User: The target is release factor glutamine methyltransferase from Bacillota.

Target sequence: MVIKELLLKGSGLLKQNPNSNPSLESQVILAKLMNVDKSFLFAHIESEVEEELEDRYLSFIEKRKNGYPLQYLLGEVEFFGYKFKVREGVLIPRADTEILVSYVINYINKNNLDNYRLLEIGVGSGAIILSIAKNCPNGKLIGIDISEEALIIAKENQDNLSISNVTMFKSDLFEIFLNKPNKEEFDIIVSNPPYIDEEEMKKLQKEVLYEPQIALSGGVDGLMYYKRISLSARDFLKSGGMLAFEIGLTQGASVRDILYDFGYRDISIIKDLEQRDRVVVAYKD

Starting minibinder: MVTEEEDRALYEAMMYRLNKLQAKFDAGEPMTRGEERLRKKVLRAYQQYVRSGGKTKIYDLLR

Predicted starting complex, target first:
């Protein structure tokens, strides 16, 4: 088939997936498989496509039609202006998470934190920690994740971005730090923890269920990791150090109350551009 | 419902925190208002847990 016919066929099939943009996604999938940009497709719309490439394209379209995430088919996502490799085993970075990244970068710059030390808990693909490191290169950053698969992907992304000031370890939260004779202390601890409650887990779109449940589920009320992290983080924050979380839309008050009860001060809820609660920040006394 | 494994992890984090803060308190070391608030919260949660014979979930006691 020629490019025009493949785009029409792919777009027609993707209409069966209400979470797709059929025209845009058919173009992006074909361009990816051909290793060209979208403008090439329209400049050569009548060109024949080889049978082997046609078959791969239609196979990807069928997976996408049935709810497989577009970003996993492409093997990448854009986050904070950078390309991150993603595949099954790691949460696909959400655009809303850029609010947390922006806040931390602005905090580092506003306070002139030279040689800052930062810990990210639950690095996933590395989207948060690597975006911060790239924009604020004079710090030393540690990332942890419980998933070895996530850490492999995050390391690929670190190498692709040529970032040298980040070190990553496998750990269940603070476990790797507990038996050290010299206590690690950070200026900033940041996390986008799993926060989806049990009832919302049951309502997730089919597409989201291809992502790892360990990266999504926050326990019965979505607050488990906020409690676990906040209890222990005080040991690993410098005096006046910042703890920052991404939160779910309805969790602002609950997370603020947890942080207050656990002894943090100057607790703020930060909204996204749509005026939805997105980030909670708090400080060690 | 919170699983047994999830609640045990929270219990261990709470006990680690309680033991550190209580040792600081017992030694008479200066404590900040935040440290004192946290110590009281986790101590109360632990006392309620013991009083229930270990039957009440830590998750609910740290509400």
């Amino acid at each position: 088939m020629v490019i025009k016919e493949l785009l029409l066929k792919g777009s027609g099939l993707l209409k069966q997936n209400p979470n797709s943009n059929p025209s845009l996604e058919s173009q992006v999938i074909l361009a990816k498989l051909m290793n060209v940009d979208k403008s090439f497709l329209f400049a050569h719309i009548e060109s024949e496509v080889e049978e082997e490439l046609e078959d791969r394209y239609l196979s990807f379209i069928e997976k996408r039609k049935n709810g497989y995430p577009l970003q996993y088919l492409l093997g990448e996502v854009e986050f904070f202006g950078y390309k991150f490799k993603v595949r099954e085993g790691v949460l696909i970075p959400r655009a809303d998470t850029e609010i947390l990244v922006s806040y931390v970068i602005n905090y580092i710059n506003k306070n002139n934190l030279d040689n800052y030390r930062l810990l990210e808990i639950g690095v996933g693909s590395g989207a948060i920690i690597l975006s911060i490191a790239k924009n604020c290169p004079n710090g030393k950053l540690i990332g942890i994740d419980i998933s070895e698969e996530a850490l492999i992907i995050a390391k690929e992304n670190q190498d692709n971005l040529s970032i040298s000031n980040v070190t990553m370890f496998k750990s269940d939260l603070f476990e790797i730090f507990l038996n050290k004779p010299n206590k690690e202390e950070f200026d900033i601890i940041v996390s986008n923890p799993p926060y989806i409650d049990e009832e919302e887990m049951k309502k997730l779109q089919k597409e989201v269920l291809y992502e790892p449940q360990i990266a999504l589920s926050g326990g019965v009320d979505g607050l488990m990791y906020y409690k676990r992290i906040s209890l222990s983080a005080r040991d690993f924050l410098k005096s006046g150090g910042m703890l920052a979380f991404e939160i779910g839309l309805t969790q602002g008050a609950s997370v603020r109350d947890i942080l207050y009860d656990f002894g943090y001060r100057d607790i703020s809820i930060i909204k996204d551009l749509e005026q939805r609660d997105r980030v909670v920040v708090a400080y060690k006394d | 419902m919170v699983t047994e494994e999830e609640d045990r992890a929270l219990y261990e984090a709470m006990m680690y925190r309680l033991n550190k803060l209580q040792a600081k308190f017992d030694a008479g070391e200066p404590m900040t208002r935040g440290e004192e608030r946290l110590r009281k919260k986790v101590l109360r949660a632990y006392q309620q847990y013991v009083r229930s014979g270990g039957k009440t979930k830590i998750y609910d006691l740290l509400r």

Model: All structures and outcomes here are computed predictions, untested by experiment.

User: What's the likely effect of M14P/R33G/G34S on the binder?

Model: Likely a large loss in binding. In the starting binder, M14 and R33 only graze the target, while the G34 backbone hydrogen-bonds to target D285. The variant has no reliable bound pose. Proline may disrupt helix 1, though its effect can't be separated from the other substitutions.

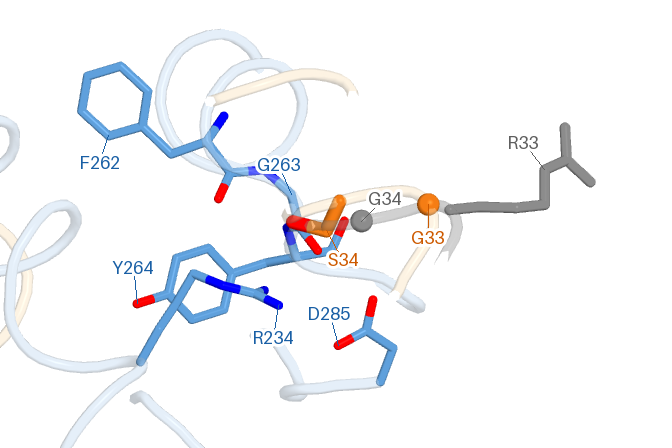
G34S and R33G near target R234, F262 and D285, with old side chains gray, new ones orange and target residues blue. Only one of the repeated predictions is pictured each time, with dashes for its possible hydrogen bonds; the text follows the consensus of the predictions, so the two can differ.

User: Would V2F/L38N make a stronger or weaker binder?

Model: Much weaker, by prediction. Binder V2 rests against target V220 and M224, and L38 against target F262. The variant can't be placed with confidence, perhaps because polar asparagine is a poor partner for an aromatic ring.

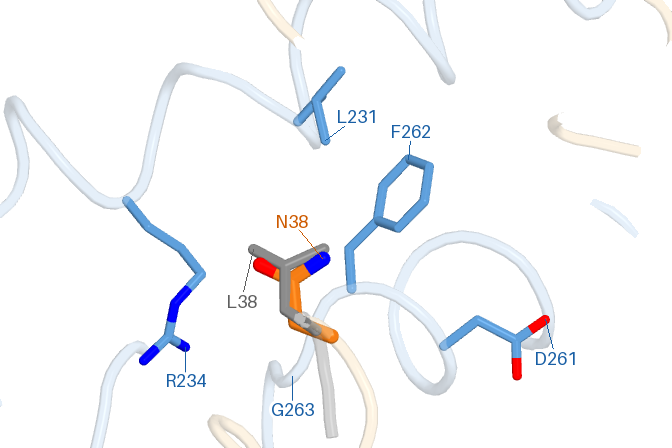
L38N near target L231, R234 and F262.

User: Does T32H/G34N make the binder stickier?

Model: No, it is predicted to be less sticky. H32 still touches target D285 but loses threonine's hydrogen bond. N34 bonds to D285, as the glycine backbone does, and adds contact with target G263. Elsewhere, binder R37 loses its bond to the target Y264 backbone and V2 leaves target M224, which may outweigh that addition.

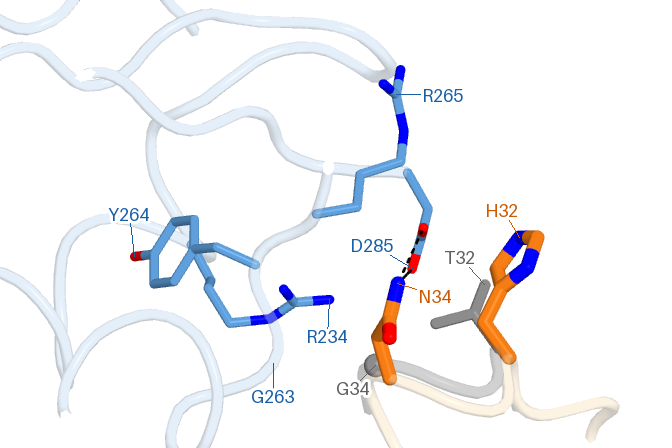
G34N and T32H near target G263, Y264 and D285.

User: How does binding shift, if at all, with M14I/K41N/L62W?

Model: Predicted binding shifts downward. I14 and W62 keep roughly the old contacts, but N41 replaces a salt bridge to target D261 with a hydrogen bond to its backbone. Despite new contacts elsewhere, binder L10 also comes away from target K227 and R228. Either loss could contribute.

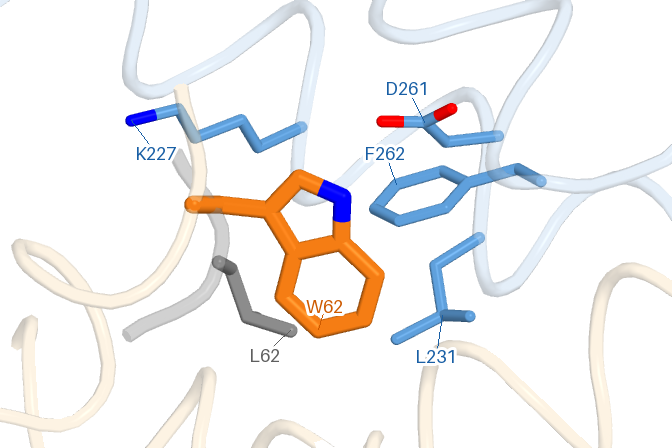
L62W near target K227, L231 and F262.

User: Following K20G/L38Y/Y59F, how does the binder compare with the running best?

Model: It is expected to bind far worse, and no dependable pose emerges. Glycine removes binder K20's salt bridge to target D235. Binder Y59 lies against target V220, D221, M224 and K227, and phenylalanine lacks the hydroxyl for its hydrogen bond to D221.

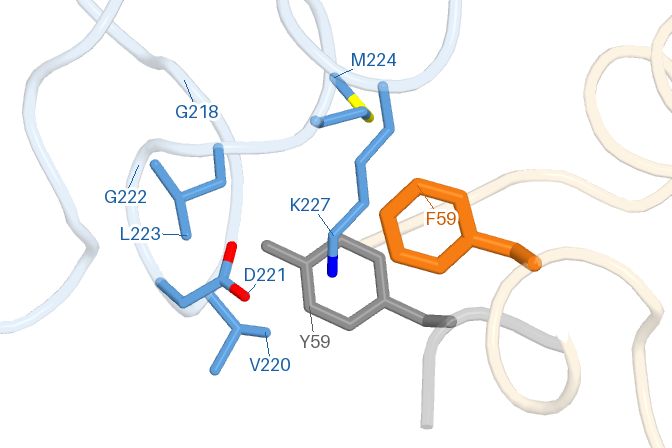
Y59F near target V220, D221, M224 and K227.

User: How does L10R/R37Y/L38I fare?

Model: Far worse in the predictions, with its placement uncertain. L10R puts a positive charge where leucine meets target K227 and R228, which may repel it. R37Y removes the arginine that hydrogen-bonds to the target backbone at Y260 and Y264.

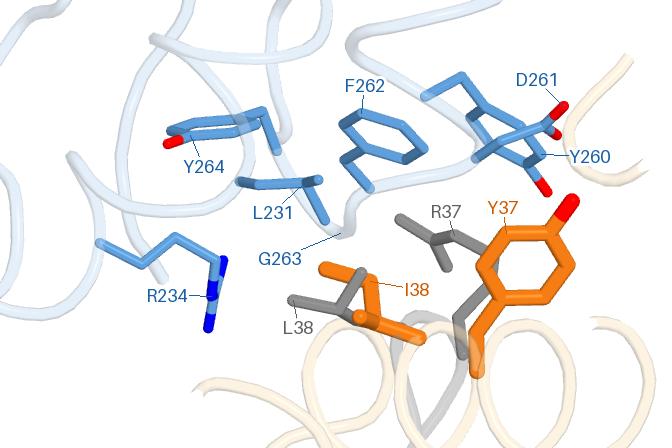
R37Y and L38I near target Y260, F262 and Y264.

User: What's the likely effect of A9I/L10K/K41E?

Model: Likely a large loss in binding. Binder A9 only brushes target R228, but K10 would sit by the positive target residues K227 and R228, and E41 would face negative D261, lysine's salt-bridge partner. Without a trustworthy pose, repulsion remains an inference.

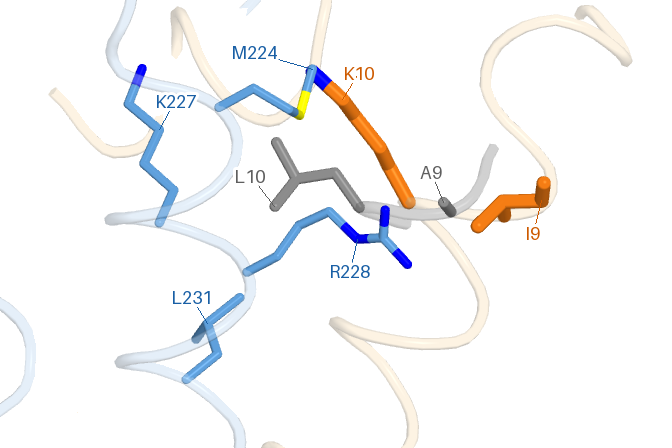
L10K and A9I near target K227 and R228.

User: Would you call Y16P/R17M/R37H stronger or weaker?

Model: Weaker, as modelled. P16 gives up tyrosine's contact with target L178 and its hydrogen bond to D235. M17 leans on target L231 but can't keep arginine's salt bridge to D235, and H37 loses the bonds to the target backbone. The loss of polar links from both helices plausibly explains the drop.

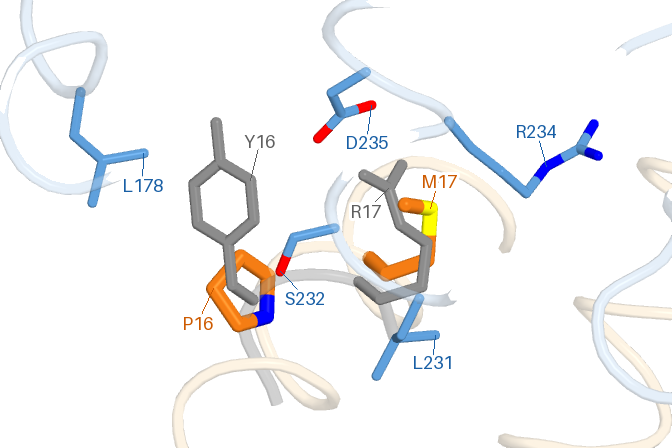
R17M and Y16P near target L178, L231 and D235.

User: Does M1L/A13S/R63F make it stickier?

Model: No, it is predicted to be far less sticky, with no clear way of docking. Binder M1 bonds to target E198 through its backbone, which leucine could also do, while A13 and R63 hardly reach the target. These contacts don't explain so large a loss.

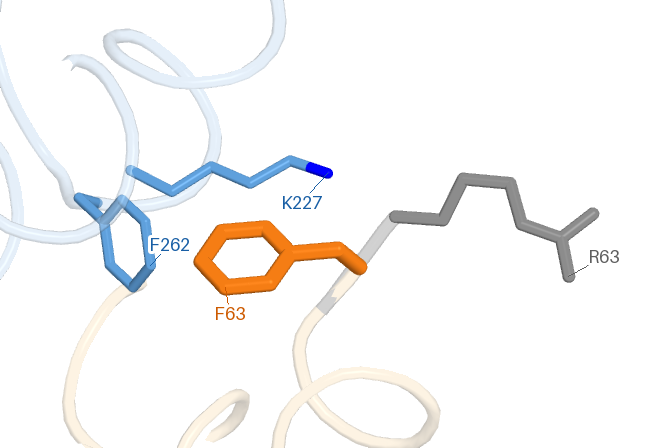
R63F near target K227 and F262.

User: How does binding shift with E6R/L10P?

Model: Computed binding shifts sharply downward, and the pose is unreliable. Binder E6 only skims target M224. Proline removes the leucine lying against target K227 and R228, and may also kink helix 1.

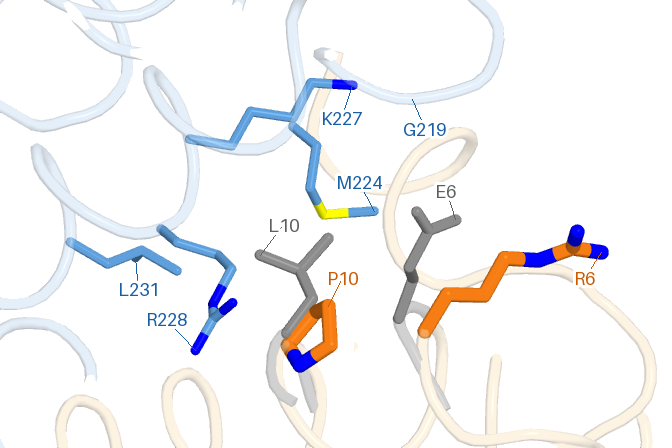
L10P and E6R near target M224, K227 and R228.

User: How does V2F/R17V/K41Y compare with the running best?

Model: It is predicted to bind far worse, without a convincing complex. Binder R17 and K41 form salt bridges to target D235 and D261, which valine and tyrosine can't reproduce. F2 also adds bulk beside target V220 and M224, so the cause may be shared.

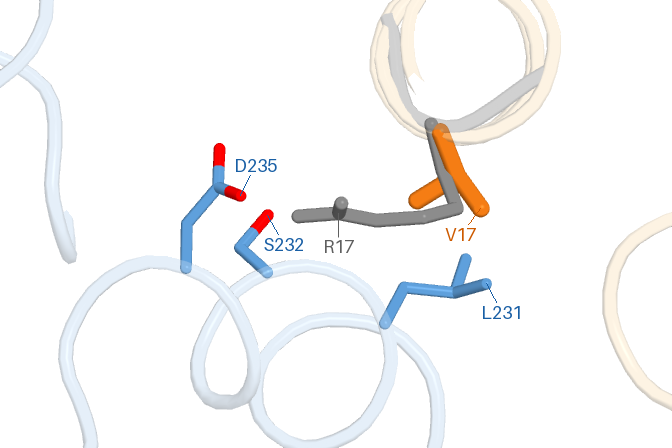
R17V near target L231, S232 and D235.

User: How does R37Q/L38Y/R63N fare?

Model: Much worse, by prediction, with no settled pose. Binder R63 is peripheral, so helix 2 is the likelier cause. Glutamine may not reach the target backbone at Y260 and Y264 as arginine does, and tyrosine may fit target F262 less well than leucine.

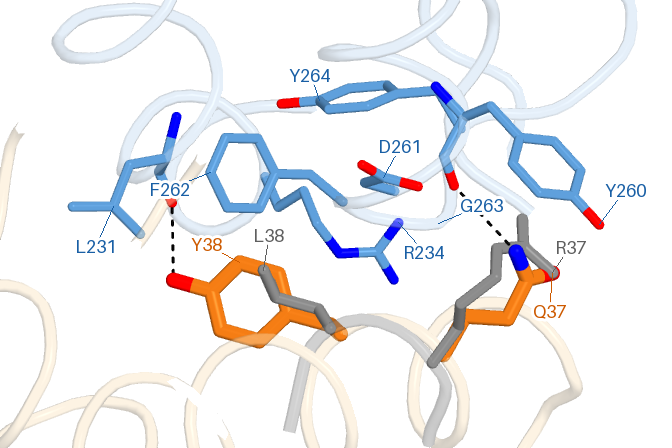
L38Y and R37Q near target Y260, F262 and Y264.

User: What's the likely effect of E6A/L38Y?

Model: Likely a large loss in binding, leaving the starting design as the running best. There is no credible pose to inspect. Binder E6 scarcely meets target M224, which casts suspicion on the bulkier Y38 beside target F262, although E6A could matter too.

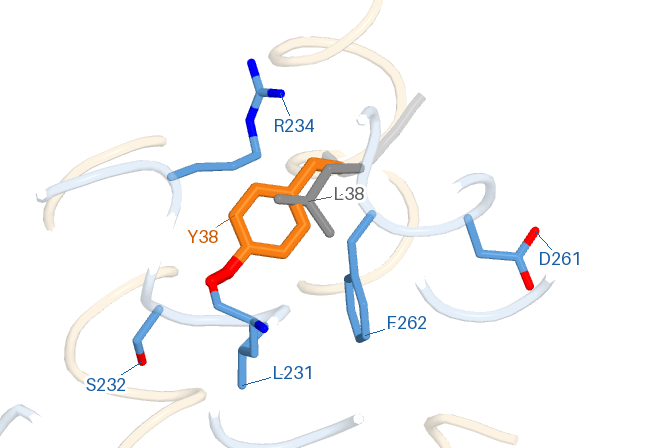
L38Y near target L231, R234 and F262.

User: Would Y16R/R33D be stronger or weaker?

Model: Stronger, by prediction, so it becomes the running best and both substitutions carry forward. R16 keeps the contact with target L178 but loses tyrosine's hydrogen bond to D235. D33 has no lasting contact, whereas R33 grazes target D285. Binder A13 now settles against target L231, while R17 loses its bond to the L231 backbone and Y59 leaves target V220. The contacts don't clearly explain the gain.

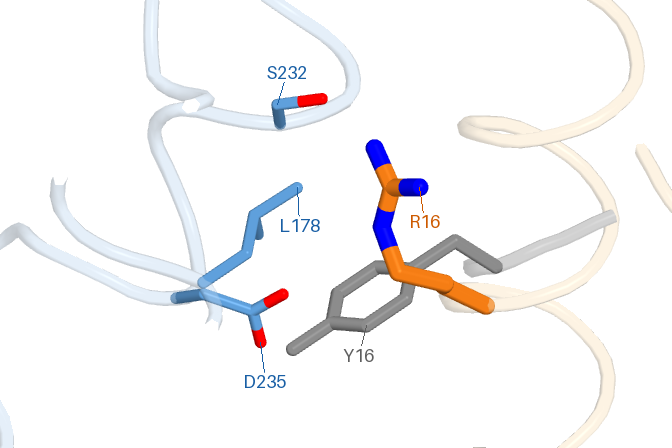
Y16R near target L178, S232 and D235.

User: Does M1Q/R17Q/V42L make that binder stickier?

Model: Yes, it is predicted to be far stickier, and all three substitutions join the running best. Q1 keeps the backbone hydrogen bond to target E198. Q17 trades arginine's salt bridge for hydrogen bonds to target D235 and the L231 backbone. The longer L42 presses against L231, which valine hardly reaches, and binder L38 gains contact with target L231 and R234. Closer packing around L231 may drive the gain, though no substitution is tested alone.

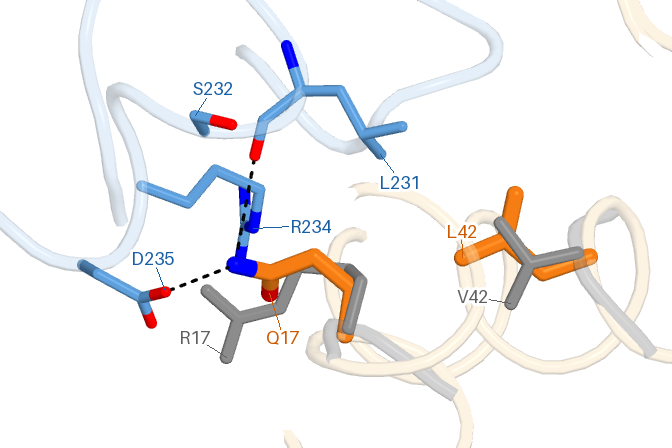
R17Q and V42L near target L231, R234 and D235.

User: How does binding shift with L10W/Q17L/R37Y?

Model: Predicted binding falls steeply, and the pose becomes uncertain. L17 can't make glutamine's hydrogen bonds to target L231 and D235, and Y37 replaces the arginine that holds the target backbone. Tryptophan may also be too large for leucine's place against target K227 and R228.

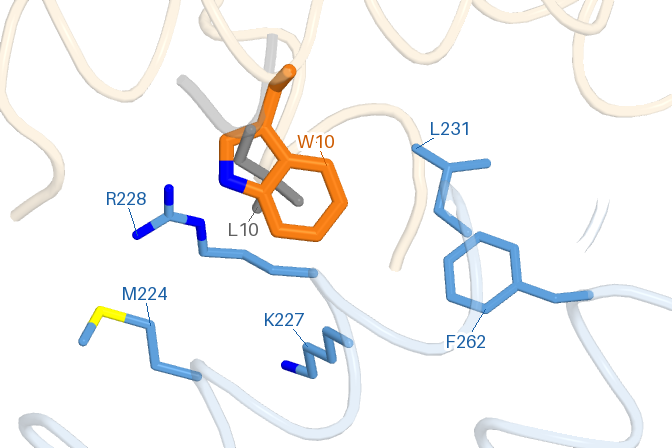
L10W near target M224, K227 and R228.

User: Following A13M/L38Y, how does it compare with the running best?

Model: It is expected to bind worse, so neither substitution is kept. M13 adds contact with target R228, and Y38 keeps leucine's partners while bonding to the target L231 backbone. However, binder L10, R16 and L42 lose contact with target K227, L178 and L231, respectively. The larger side chains may hold their neighbours away.

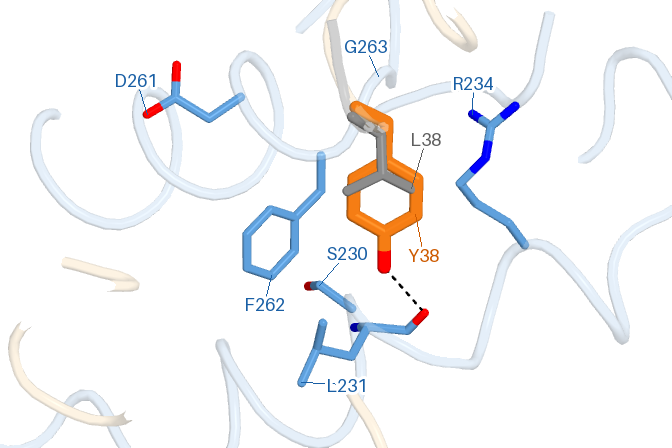
L38Y near target L231, R234 and F262.

User: Which design is best overall?

Model: The one carrying M1Q/Y16R/R17Q/R33D/V42L, which has a confidently modelled interface and is predicted to bind far better than the start.

Final sequence: QVTEEEDRALYEAMMRQLNKLQAKFDAGEPMTDGEERLRKKLLRAYQQYVRSGGKTKIYDLLR

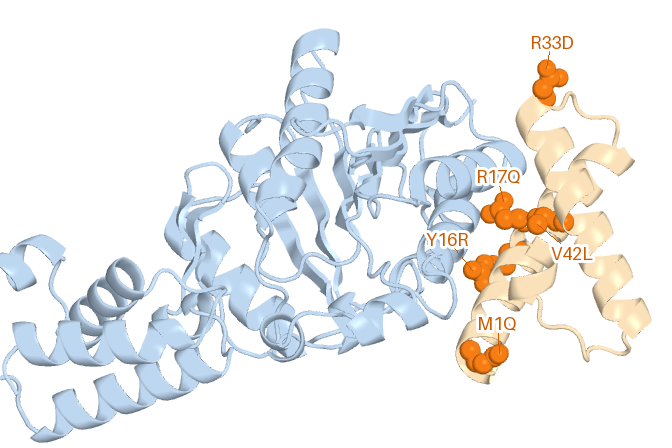
The final complex, with the target pale blue, the binder pale orange and side chains that differ from the start as orange spheres.

User: What does this target want from a binder?

Model: The predictions favor nonpolar packing around target L231, from a small A13 and leucines at binder positions 38 and 42, with L38 also covering target F262. Binder L10 lies against target K227 and R228, R16 against L178, and Y59 against M224 while hydrogen-bonding to D221.

Around that patch they favor polar partners: binder Q17 and K20 for target D235, positive K41 for D261, and R37 for the backbone of Y260 and Y264.

They disfavor proline in binder helix 1, positive charge or extra bulk at 10, nonpolar residues at 17, tyrosine at 38, and replacing G34, R37 or K41. Because every variant combines substitutions, each of these preferences is an inference.